# Antibody replacements against a Roadblock/LAMTOR2 domain-containing protein

The target is a Roadblock/LAMTOR2 domain-containing protein from a Thorarchaeota archaeon.

Target sequence: MPFDDIDEFEKEFSEGKLKIRIVELENGLLILLSDSEKYRMGHSAAAIPPSHTRPQPTSTGLFSTGPDSVLVRTLAERVADITKQMVMIVAGVQDLNPNTMIELMQLLKNHFVQ

Starting antibody Fv, numbered sequentially along each chain: VH: QVQLQESGPGLVKPSETLSLTCTVSGFSGPNVWNHWVRQAPGKGLEWLGVIGTNGETKYNTPFTSRLTISVDTSKNQFSLKLSSVTAADTAVYYCARVTLLSKYHWGQGTLVTVSS VL: EIVLTQSPDFQSVTPKEKVTITCRASQSVDENLHWYQQKPDQSPKLLIKHADLLLSGIPSRFSGSGSGTDFTLTINSLEAEDAATYYCQQNIGGRLTFGQGTKLEIK

Modelled complex:
């Protein structure tokens, strides 16, 4: 039986398939992305949701700088904004690009119950 | 794994209040939406209402004057009270829980008959 | 209120045939459309969430498609145990709406 605090699925994107695993923690979400059969470390980001005094989410990147770090940070911020949860994303994806991130943002926006 | 079980009287007299409890076992995560749905004999599924983790409720419009949904988080239970029942309220009543990850869990259903 | 209309209401089908059930929403629900199977005297069983995500343990002959207002549940090669009533369901704004149901029977 699958665990009730873990959701795992695969989705075909215009530039390839990704595996997605979402782990619900007591106070946040851990999201793993992989372009292969196994999950691995990669560009990562942590984000916190907006508050009454700070209307935008904030984030920090881990394990890299540059364009890929910005993409993962943006994804984490968006999910934190949507779910009102602290979010950590670990993207074990070799060629993360803006088109895939747009599709992934839309997928995740629709995935969580609001 | 999450499991839901409805409990309460199977027979209720007209004009009285129908009262049911859903007991949830297993970990569902911190963000859940607890629903009541019913199905009259031979008919489709009818949504009654929901109570979320924060205690906010939403009721299907025909039931807003008669329906109360509540939650007891210490017992991992949520409840239905439907007042002023008539024969039209005879149905199988289901509880269901939806998690933040869009995981849907249903109870087995309990038949409630409204009859003198 | 978002109204879901299924088609057909009833279908009698020969085993091994492909079955298609449609669900039309009165306004866009994006991908927030889910499919259930209900057998007599049983609770509804979720088959597909978010239009096309097949749940674990559901046979691969089931698939879903669509977005916005038009959605389809497909059973590629009908098995006898698939005789049931099928419902689509949406949950926009935390409020649930169900289609009227599609009853499948085996010839």
């Amino acid at each position: 039986m699958p665990f009730d605090d873990i959701d795992e699925f695969e989705k075909e994107f215009s530039e390839g398939k990704l595996k997605i695993r979402i782990v619900e923690l007591e106070n946040g979400l851990l999201i793993l992305l992989s372009d292969s059969e196994k999950y691995r470390m990669g560009h990562s980001a942590a984000a916190i949701p907006p508050s009454h005094t700070r209307p935008q989410p904030t984030s920090t990147g881990l394990f890299s700088t540059g364009p890929d770090s910005v993409l993962v940070r943006t994804l984490a911020e968006r999910v934190a904004d949507i779910t009102k949860q602290m979010v950590m994303i670990v993207a074990g994806v070799q060629d993360l690009n803006p088109n895939t991130m747009i599709e992934l943002m839309q997928l995740l926006k629709n995935h969580f119950v609001q | 794994q999450v499991q839901l079980q409805e409990s309460g009287p199977g027979l209720v007299k007209p004009s009285e209040t129908l009262s049911l409890t859903c007991t949830v076992s297993g970990f569902s995560g911190p963000n859940v939406w607890n629903h009541w749905v019913r199905q009259a004999p031979g008919k489709g599924l009818e949504w009654l209402g929901v109570i979320g983790t924060n205690g906010e409720t939403k009721y299907n419009t025909p039931f807003t004057s008669r329906l109360t949904i509540s939650v007891d988080t210490s017992k991992n239970q949520f409840s239905l009270k439907l007042s002023s029942v008539t024969a039209a309220d005879t149905a199988v009543y289901y509880c269901a829980r939806v998690t933040l990850l869009s995981k849907y869990h249903w109870g087995q259903g309990t038949l409630v008959t409204v009859s003198s | 209120e978002i109204v879901l209309t299924q088609s057909p209401d009833f279908q009698s089908v020969t085993p091994k045939e492909k079955v298609t059930i449609t669900c039309r929403a009165s306004q866009s629900v994006d991908e927030n459309l889910h499919w259930y199977q209900q057998k007599p005297d049983q609770s509804p069983k979720l088959l597909i969430k978010h239009a096309d995500l097949l749940l674990s343990g559901i046979p691969s002959r089931f698939s879903g498609s669509g977005s916005g207002t038009d959605f389809t549940l497909t059973i590629n090669s009908l098995e006898a145990e698939d005789a049931a009533t099928y419902y689509c369901q949406q949950n926009i704004g935390g409020r649930l709406t169900f289609g009227q149901g599609t009853k499948l029977e085996i010839k």

All structures and binding effects here are computed predictions, not measurements.

## Variant 1: VH Pro30 to Tyr

VH Pro30, in CDR-H1, rests against target Glu24 and Glu26. How would tyrosine change the interaction?

Result: It is predicted to strengthen it, and this becomes the running best. Tyrosine keeps both contacts, reaches target Leu25 and forms a backbone hydrogen bond to Glu24, as does neighbouring VH Asn31. Removing proline's constraint probably lets the loop settle against this target strand.

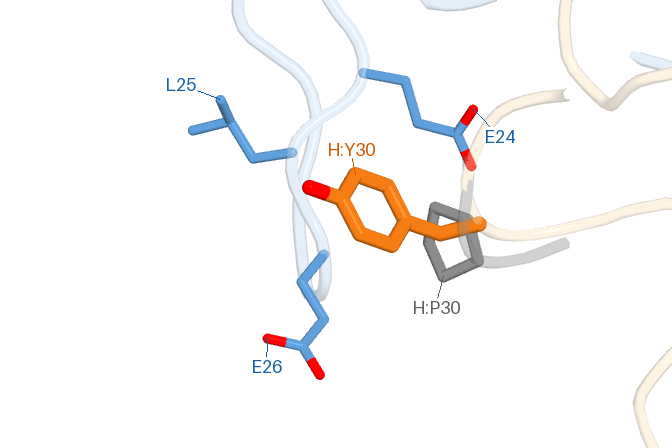
VH Pro30 to Tyr beside target Glu24, Leu25 and Glu26, with the old side chain gray, the new orange and the target's residues blue. Throughout, dashed lines are the polar contacts of just the one model drawn; the text follows the consensus of the predictions, so the two can differ.

## Variant 2: VH Leu100 to Arg, VH Leu101 to Gln, VL Gly93 to Glu

Both CDR-H3 leucines touch target Phe112, and VH Leu100 pairs backbones with target Val113. VL Gly93 grazes target Gln114. What effect do these replacements have?

Result: Neutral: predicted binding is about the same, so they are dropped. Arginine preserves the backbone pairing, and both new VH side chains add hydrogen bonds. Losing the salt bridge from VL Lys49 to target Asp7 may offset those gains.

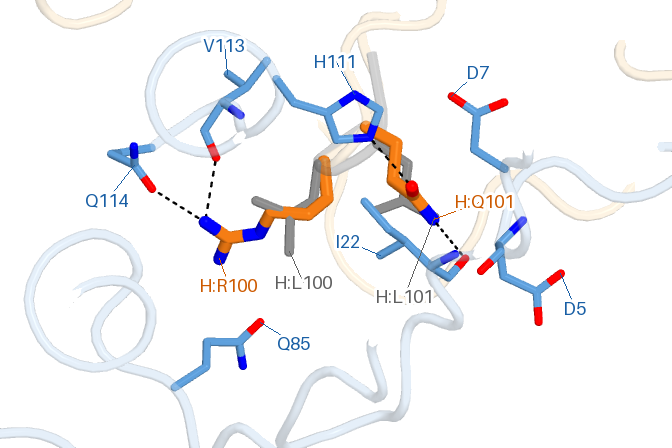
VH Leu100 to Arg and Leu101 to Gln, with target Ile22, Val113 and Gln114.

## Variant 3: VH Tyr30 to Lys, Ser102 to Phe, Lys103 to Phe

VH Tyr30 lies along target Glu24 to Glu26. In CDR-H3, VH Ser102 hydrogen-bonds to the target backbone at His111, and VH Lys103 at Phe3 and Ile6. Which way does binding move?

Result: Neither way appreciably, by prediction, and the running best stays. Those bonds and most of the tyrosine's contacts disappear, but phenylalanine packing against target Val113 and Ile6 may compensate.

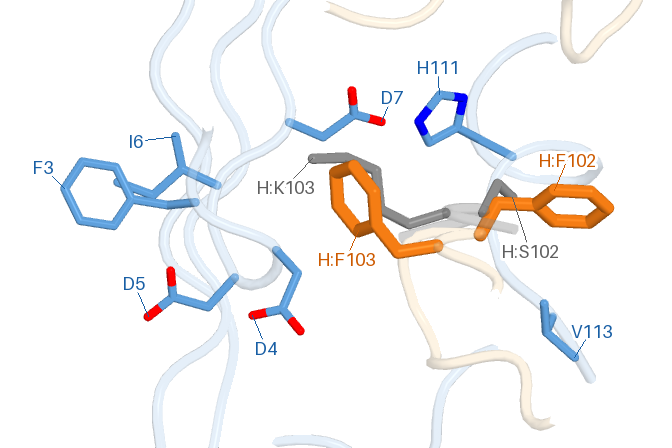
VH Ser102 and Lys103 to Phe, with target Ile6, His111 and Val113.

## Variant 4: VH Tyr30 to Lys, VL Lys49 to Tyr, VL Gly94 to Ser

VH Tyr30 holds target Glu24, framework residue VL Lys49 pairs with target Asp7, and VL Gly94 skims target Gln114. Does this variant bind worse than the running best?

Result: Yes, it is predicted to be worse. The salt bridge becomes a hydrogen bond, and CDR-H1 loses its bonds to target Glu24. Either could matter, though variant 3 tolerates VH Lys30.

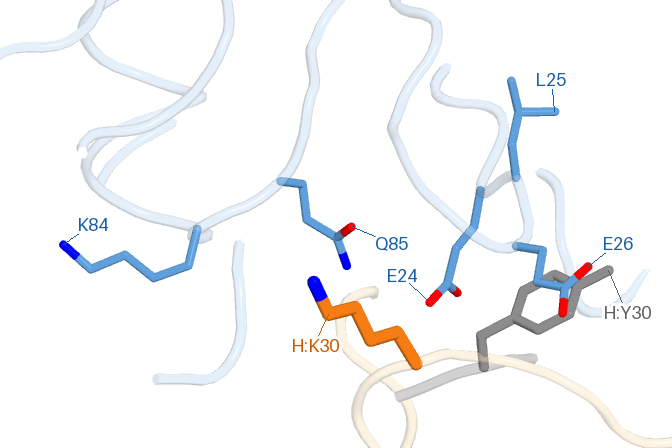
VH Tyr30 to Lys, with target Glu24, Glu26, Lys84 and Gln85.

## Variant 5: VH Leu101 to Asn

VH Leu101 sits among target Ile6, Ile22 and Phe112. How would asparagine change the interaction?

Result: It is expected to weaken it. Asparagine hydrogen-bonds to target Ile22 and His111 but leaves Ile6 and Phe112. The new bonds apparently cannot repay the lost hydrophobic packing.

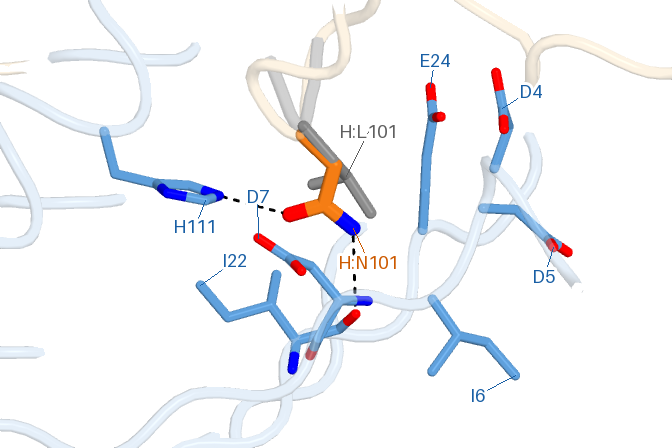
VH Leu101 to Asn, with target Ile6, Ile22 and His111.

## Variant 6: VH Asn31 to Ile, Val32 to Thr, Glu56 to Asn

VH Asn31 bonds to target Glu24 through both backbone and side chain. The other two make no lasting contact. What is the effect on binding?

Result: Neutral: modelled binding hardly changes, and nothing is kept. Isoleucine retains the backbone bond and touches target Gln85, suggesting that the side-chain bond is dispensable.

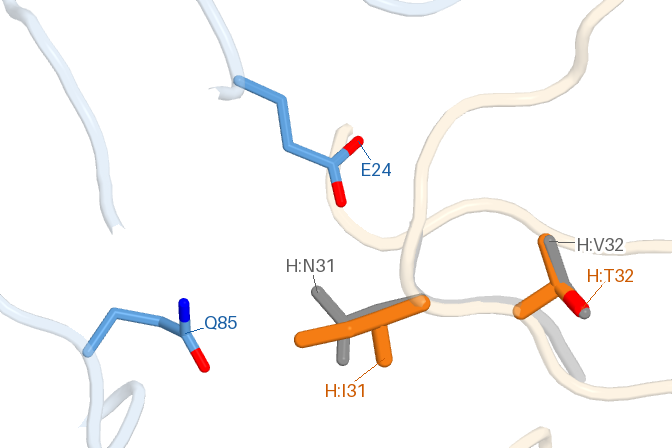
VH Asn31 to Ile and Val32 to Thr, with target Glu24 and Gln85.

## Variant 7: VH Phe27 to Tyr, VH Gly29 to His, VL Asp52 to Thr

In CDR-H1, VH Phe27 touches target Asp5, which VH Gly29 only brushes. In CDR-L2, VL Asp52 forms a salt bridge with target Lys11. Which way does binding move?

Result: Downward: predicted binding deteriorates. Both new rings reach target Asp4, but the salt bridge and CDR-H1's backbone bonds to target Glu24 vanish, probably outweighing that gain.

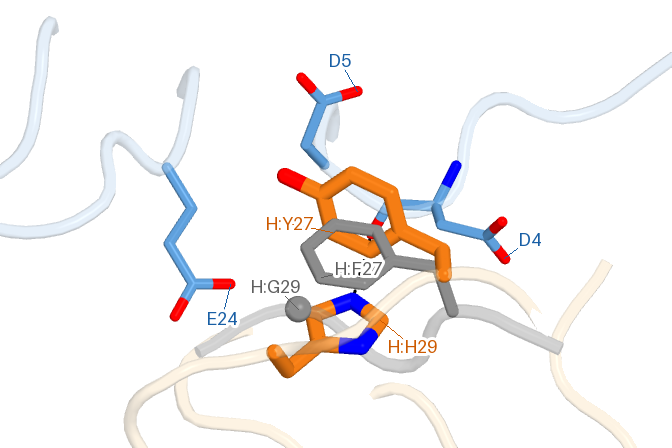
VH Phe27 to Tyr and Gly29 to His, with target Asp4, Asp5 and Glu24.

## Variant 8: VH Leu100 to Asn

VH Leu100 contacts target Glu24 and Phe112 and pairs backbones with Val113. Is the asparagine variant worse than the running best?

Result: Yes, computed binding is worse. Asparagine bonds to target Glu24 and Gln85, abandoning Phe112 and Val113. Arginine keeps both in variant 2, so losing them probably matters more than polarity itself.

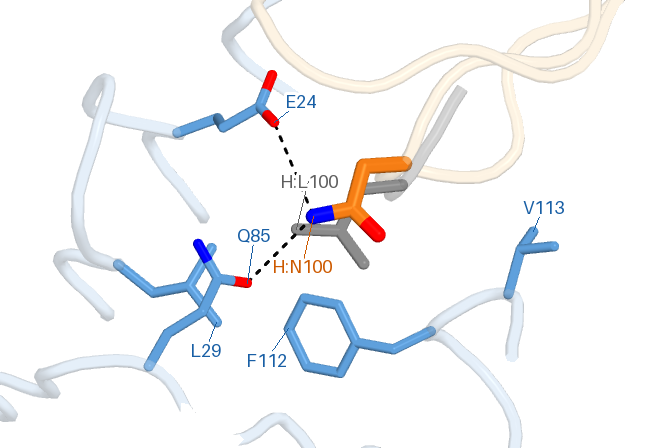
VH Leu100 to Asn, with target Glu24, Gln85, Phe112 and Val113.

## Variant 9: VH Asn31 to Ile, VH Leu101 to Ile, VL Leu53 to Ile

VH Asn31 bonds to target Glu24, VH Leu101 occupies the hydrophobic patch around target Ile22, and VL Leu53, in CDR-L2, grazes target Glu10. How would three isoleucines change the interaction?

Result: They are predicted to strengthen it, and all join the running best. VH Ile31 keeps its backbone bond, VH Ile101 stays in the patch and adds a backbone bond to target His111, and VL Ile53 meets target Phe9. The branched side chains may fit better, though none can be credited alone.

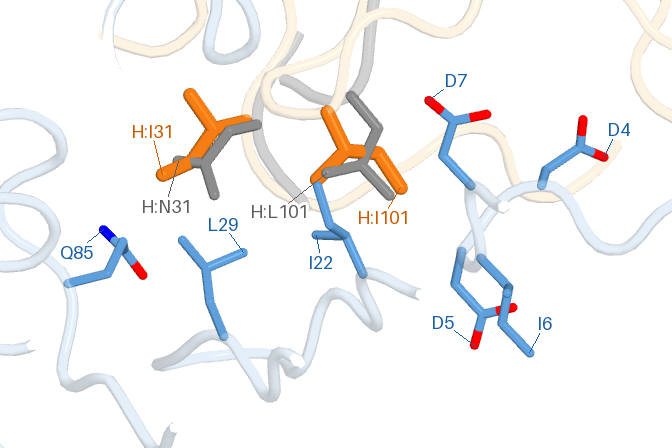
VH Asn31 and Leu101 to Ile, with target Ile6, Ile22 and Gln85.

## Variant 10: VL Asn32 to Phe

VL Asn32, in CDR-L1, touches and hydrogen-bonds to target Asn110. What effect does phenylalanine have?

Result: Unfavourable: predicted binding suffers. The ring still touches target Asn110 but cannot supply the hydrogen bond, the likely cause.

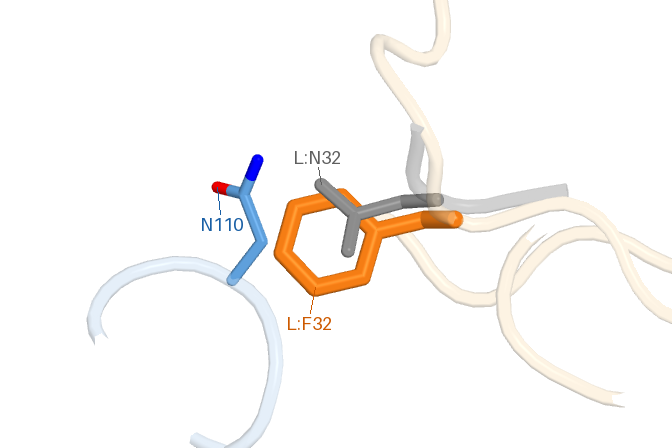
VL Asn32 to Phe, with target Asn110.

## Variant 11: VH Asn54 to Asp, VH Glu56 to Asn, VL Gly93 to Asn

These CDR-H2 and CDR-L3 residues have no stable target contacts. Which way does binding move?

Result: No clear shift is predicted, and the running best stays. The new residues also remain unengaged, which probably explains it.

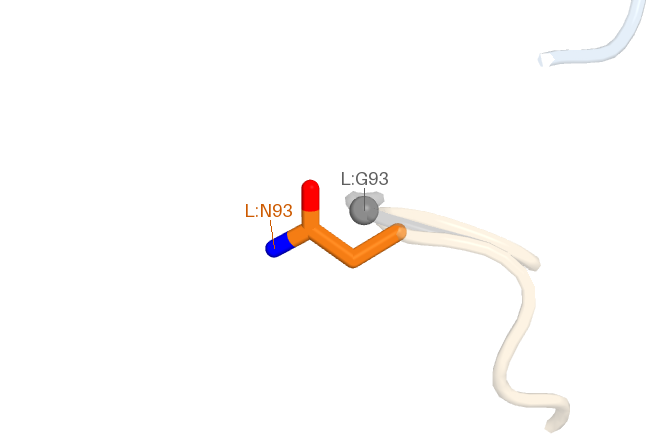
VL Gly93 to Asn, with no target residue close enough to draw.

## Variant 12: VH Ile31 to Trp, VH Ser102 to Leu, VL Asp52 to Trp

The original residues bond to target Glu24, His111 and Lys11, respectively. Does this variant bind worse than the running best?

Result: Yes, it is predicted to be far worse. VL Trp52 gains packing on target Phe9 and Leu107 but forfeits the salt bridge, while VH positions 101 and 102 lose their bonds to target His111. Bulk seems a poor substitute for these polar links.

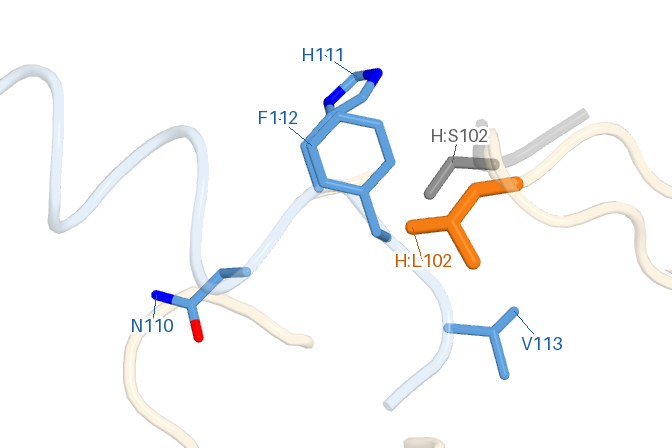
VH Ser102 to Leu, with target Asn110, His111, Phe112 and Val113.

## Variant 13: VH Glu56 to Asn

VH Glu56, in CDR-H2, has no regular target partner. How would asparagine alone change the interaction?

Result: Little change is expected, and it is not kept. Asparagine finds no partner either, suggesting that this position contributes little.

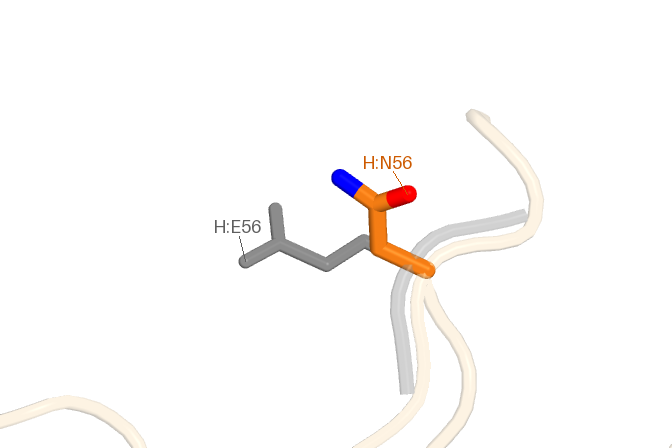
VH Glu56 to Asn, with no target residue near enough to show.

## Variant 14: VH Phe27 to Asn, Leu100 to Phe, Lys103 to Phe

VH Phe27 touches target Asp5, VH Leu100 pairs with target Val113, and VH Lys103 contacts target Asp4, Ile6 and Asp7. What is the effect on binding?

Result: Strongly unfavourable: modelled binding suffers greatly. VH Phe100 reaches target Thr83 and Gln85 but loses the backbone pairing, VH Phe103 disengages, and VH Asn27 scarcely makes contact. These losses probably add up.

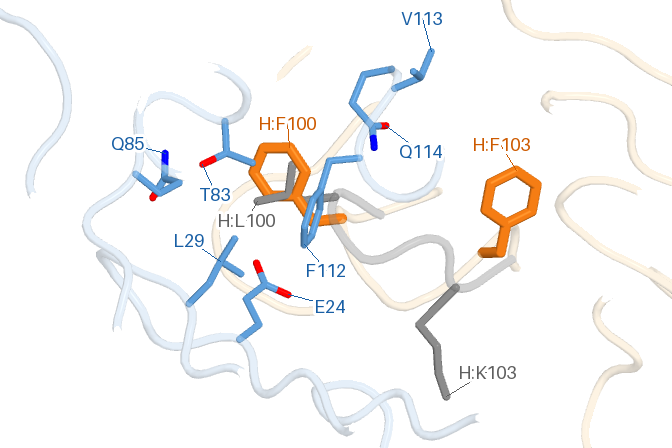
VH Leu100 and Lys103 to Phe, with target Thr83, Gln85, Phe112 and Val113.

## Variant 15: VH Ser102 to Tyr, VH His105 to Glu, VL Ile53 to Leu

In CDR-H3, VH Ser102 bonds to target His111 and VH His105 rests on target Asp4. VL Ile53 touches target Phe9. Which way does binding move?

Result: Downward: computed binding deteriorates. Leucine keeps its contact, tyrosine trades the bond for packing on target Val113, and glutamate puts negative charge beside target Asp4. Repulsion plausibly contributes.

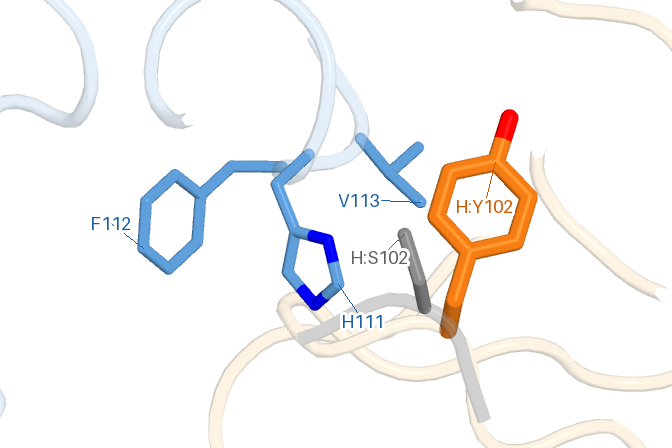
VH Ser102 to Tyr, with target His111, Phe112 and Val113.

## Variant 16: VH Tyr30 to His, Trp33 to Thr, Lys103 to Tyr

In CDR-H1, VH Tyr30 covers target Glu24 to Glu26, and VH Trp33 covers target Val113 and Gln114. VH Lys103 lies against target Asp4 and Asp7. Is this variant worse than the running best?

Result: Yes, predicted binding is far worse. The new residues keep target Glu26, Gln114 and Asp4 but release Glu24, Leu25, Val113 and Asp7. Reduced CDR-H1 coverage is a likely contributor.

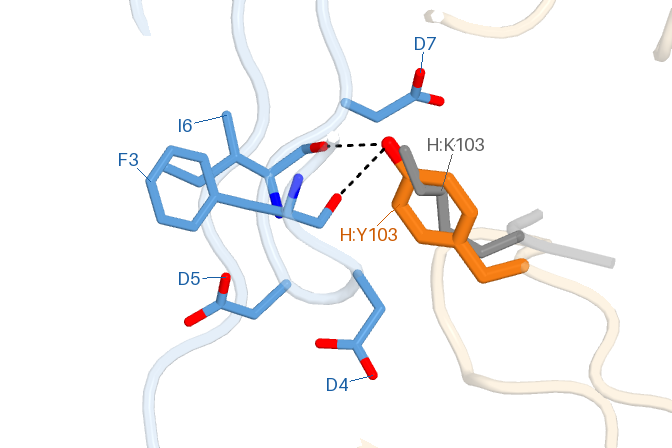
VH Lys103 to Tyr, with target Phe3, Asp4, Ile6 and Asp7.

## Variant 17: VH Lys103 to Arg, VL Asp52 to Gln, VL Ile53 to Trp

VH Lys103 bonds to the backbone of target Ile6, VL Asp52 pairs with target Lys11, and VL Ile53 touches target Phe9. How would these replacements change the interaction?

Result: They are predicted to weaken it greatly. Arginine gains salt bridges to target Asp4 and Asp7, and tryptophan reaches target Leu107. The bridge to target Lys11 and some VH packing on target Ile22, Val113 and Gln114 disappear, though the contacts do not fully explain so large a drop.

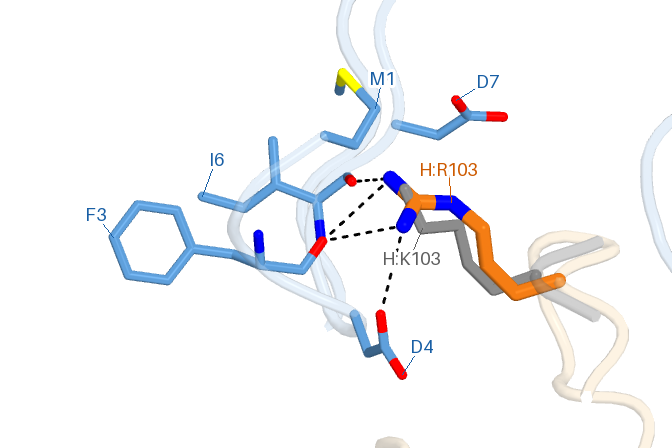
VH Lys103 to Arg, with target Met1, Asp4 and Asp7.

## The design with VH Tyr30, Ile31 and Ile101 and VL Ile53

Variant 9 is the overall best, carrying VH Pro30 to Tyr, Asn31 to Ile and Leu101 to Ile, plus VL Leu53 to Ile. Its predicted binding is far better than the starting design's, with moderate confidence in the modelled interface.

Final sequence: VH: QVQLQESGPGLVKPSETLSLTCTVSGFSGYIVWNHWVRQAPGKGLEWLGVIGTNGETKYNTPFTSRLTISVDTSKNQFSLKLSSVTAADTAVYYCARVTLISKYHWGQGTLVTVSS VL: EIVLTQSPDFQSVTPKEKVTITCRASQSVDENLHWYQQKPDQSPKLLIKHADILLSGIPSRFSGSGSGTDFTLTINSLEAEDAATYYCQQNIGGRLTFGQGTKLEIK

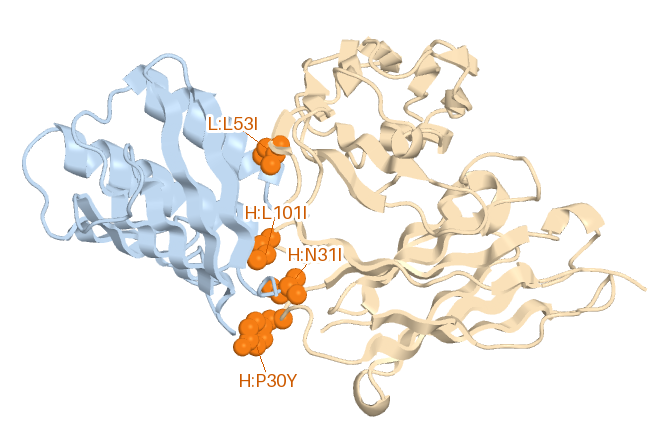
The final complex, with the target pale blue, the binder pale orange and the changed side chains as orange spheres.

## What this target wants from a binder

The predictions favour backbone hydrogen bonds supported by well-fitted packing. In CDR-H1, that means VH Tyr30 and the backbone of VH Ile31 against target Glu24, with VH Trp33 covering target Val113. In CDR-H3, it means aliphatic VH Leu100 and Ile101 against target Phe112, with the backbone pairing to Val113 intact. Small, polar VH Ser102 and long VH Lys103 remain the safest choices, although one combination tolerates phenylalanine at both.

On VL, the predictions favour complementary partners: Asn32 for target Asn110, Lys49 for target Asp7, Asp52 for target Lys11, and hydrophobic Ile53 for target Phe9.

They disfavour asparagine at VH 100 or 101 and phenylalanine at VL 32. Combined replacements also caution against removing VL Asp52 or placing an acid at VH 105. Changes away from the interface, such as at VH 56, offer no predicted gain.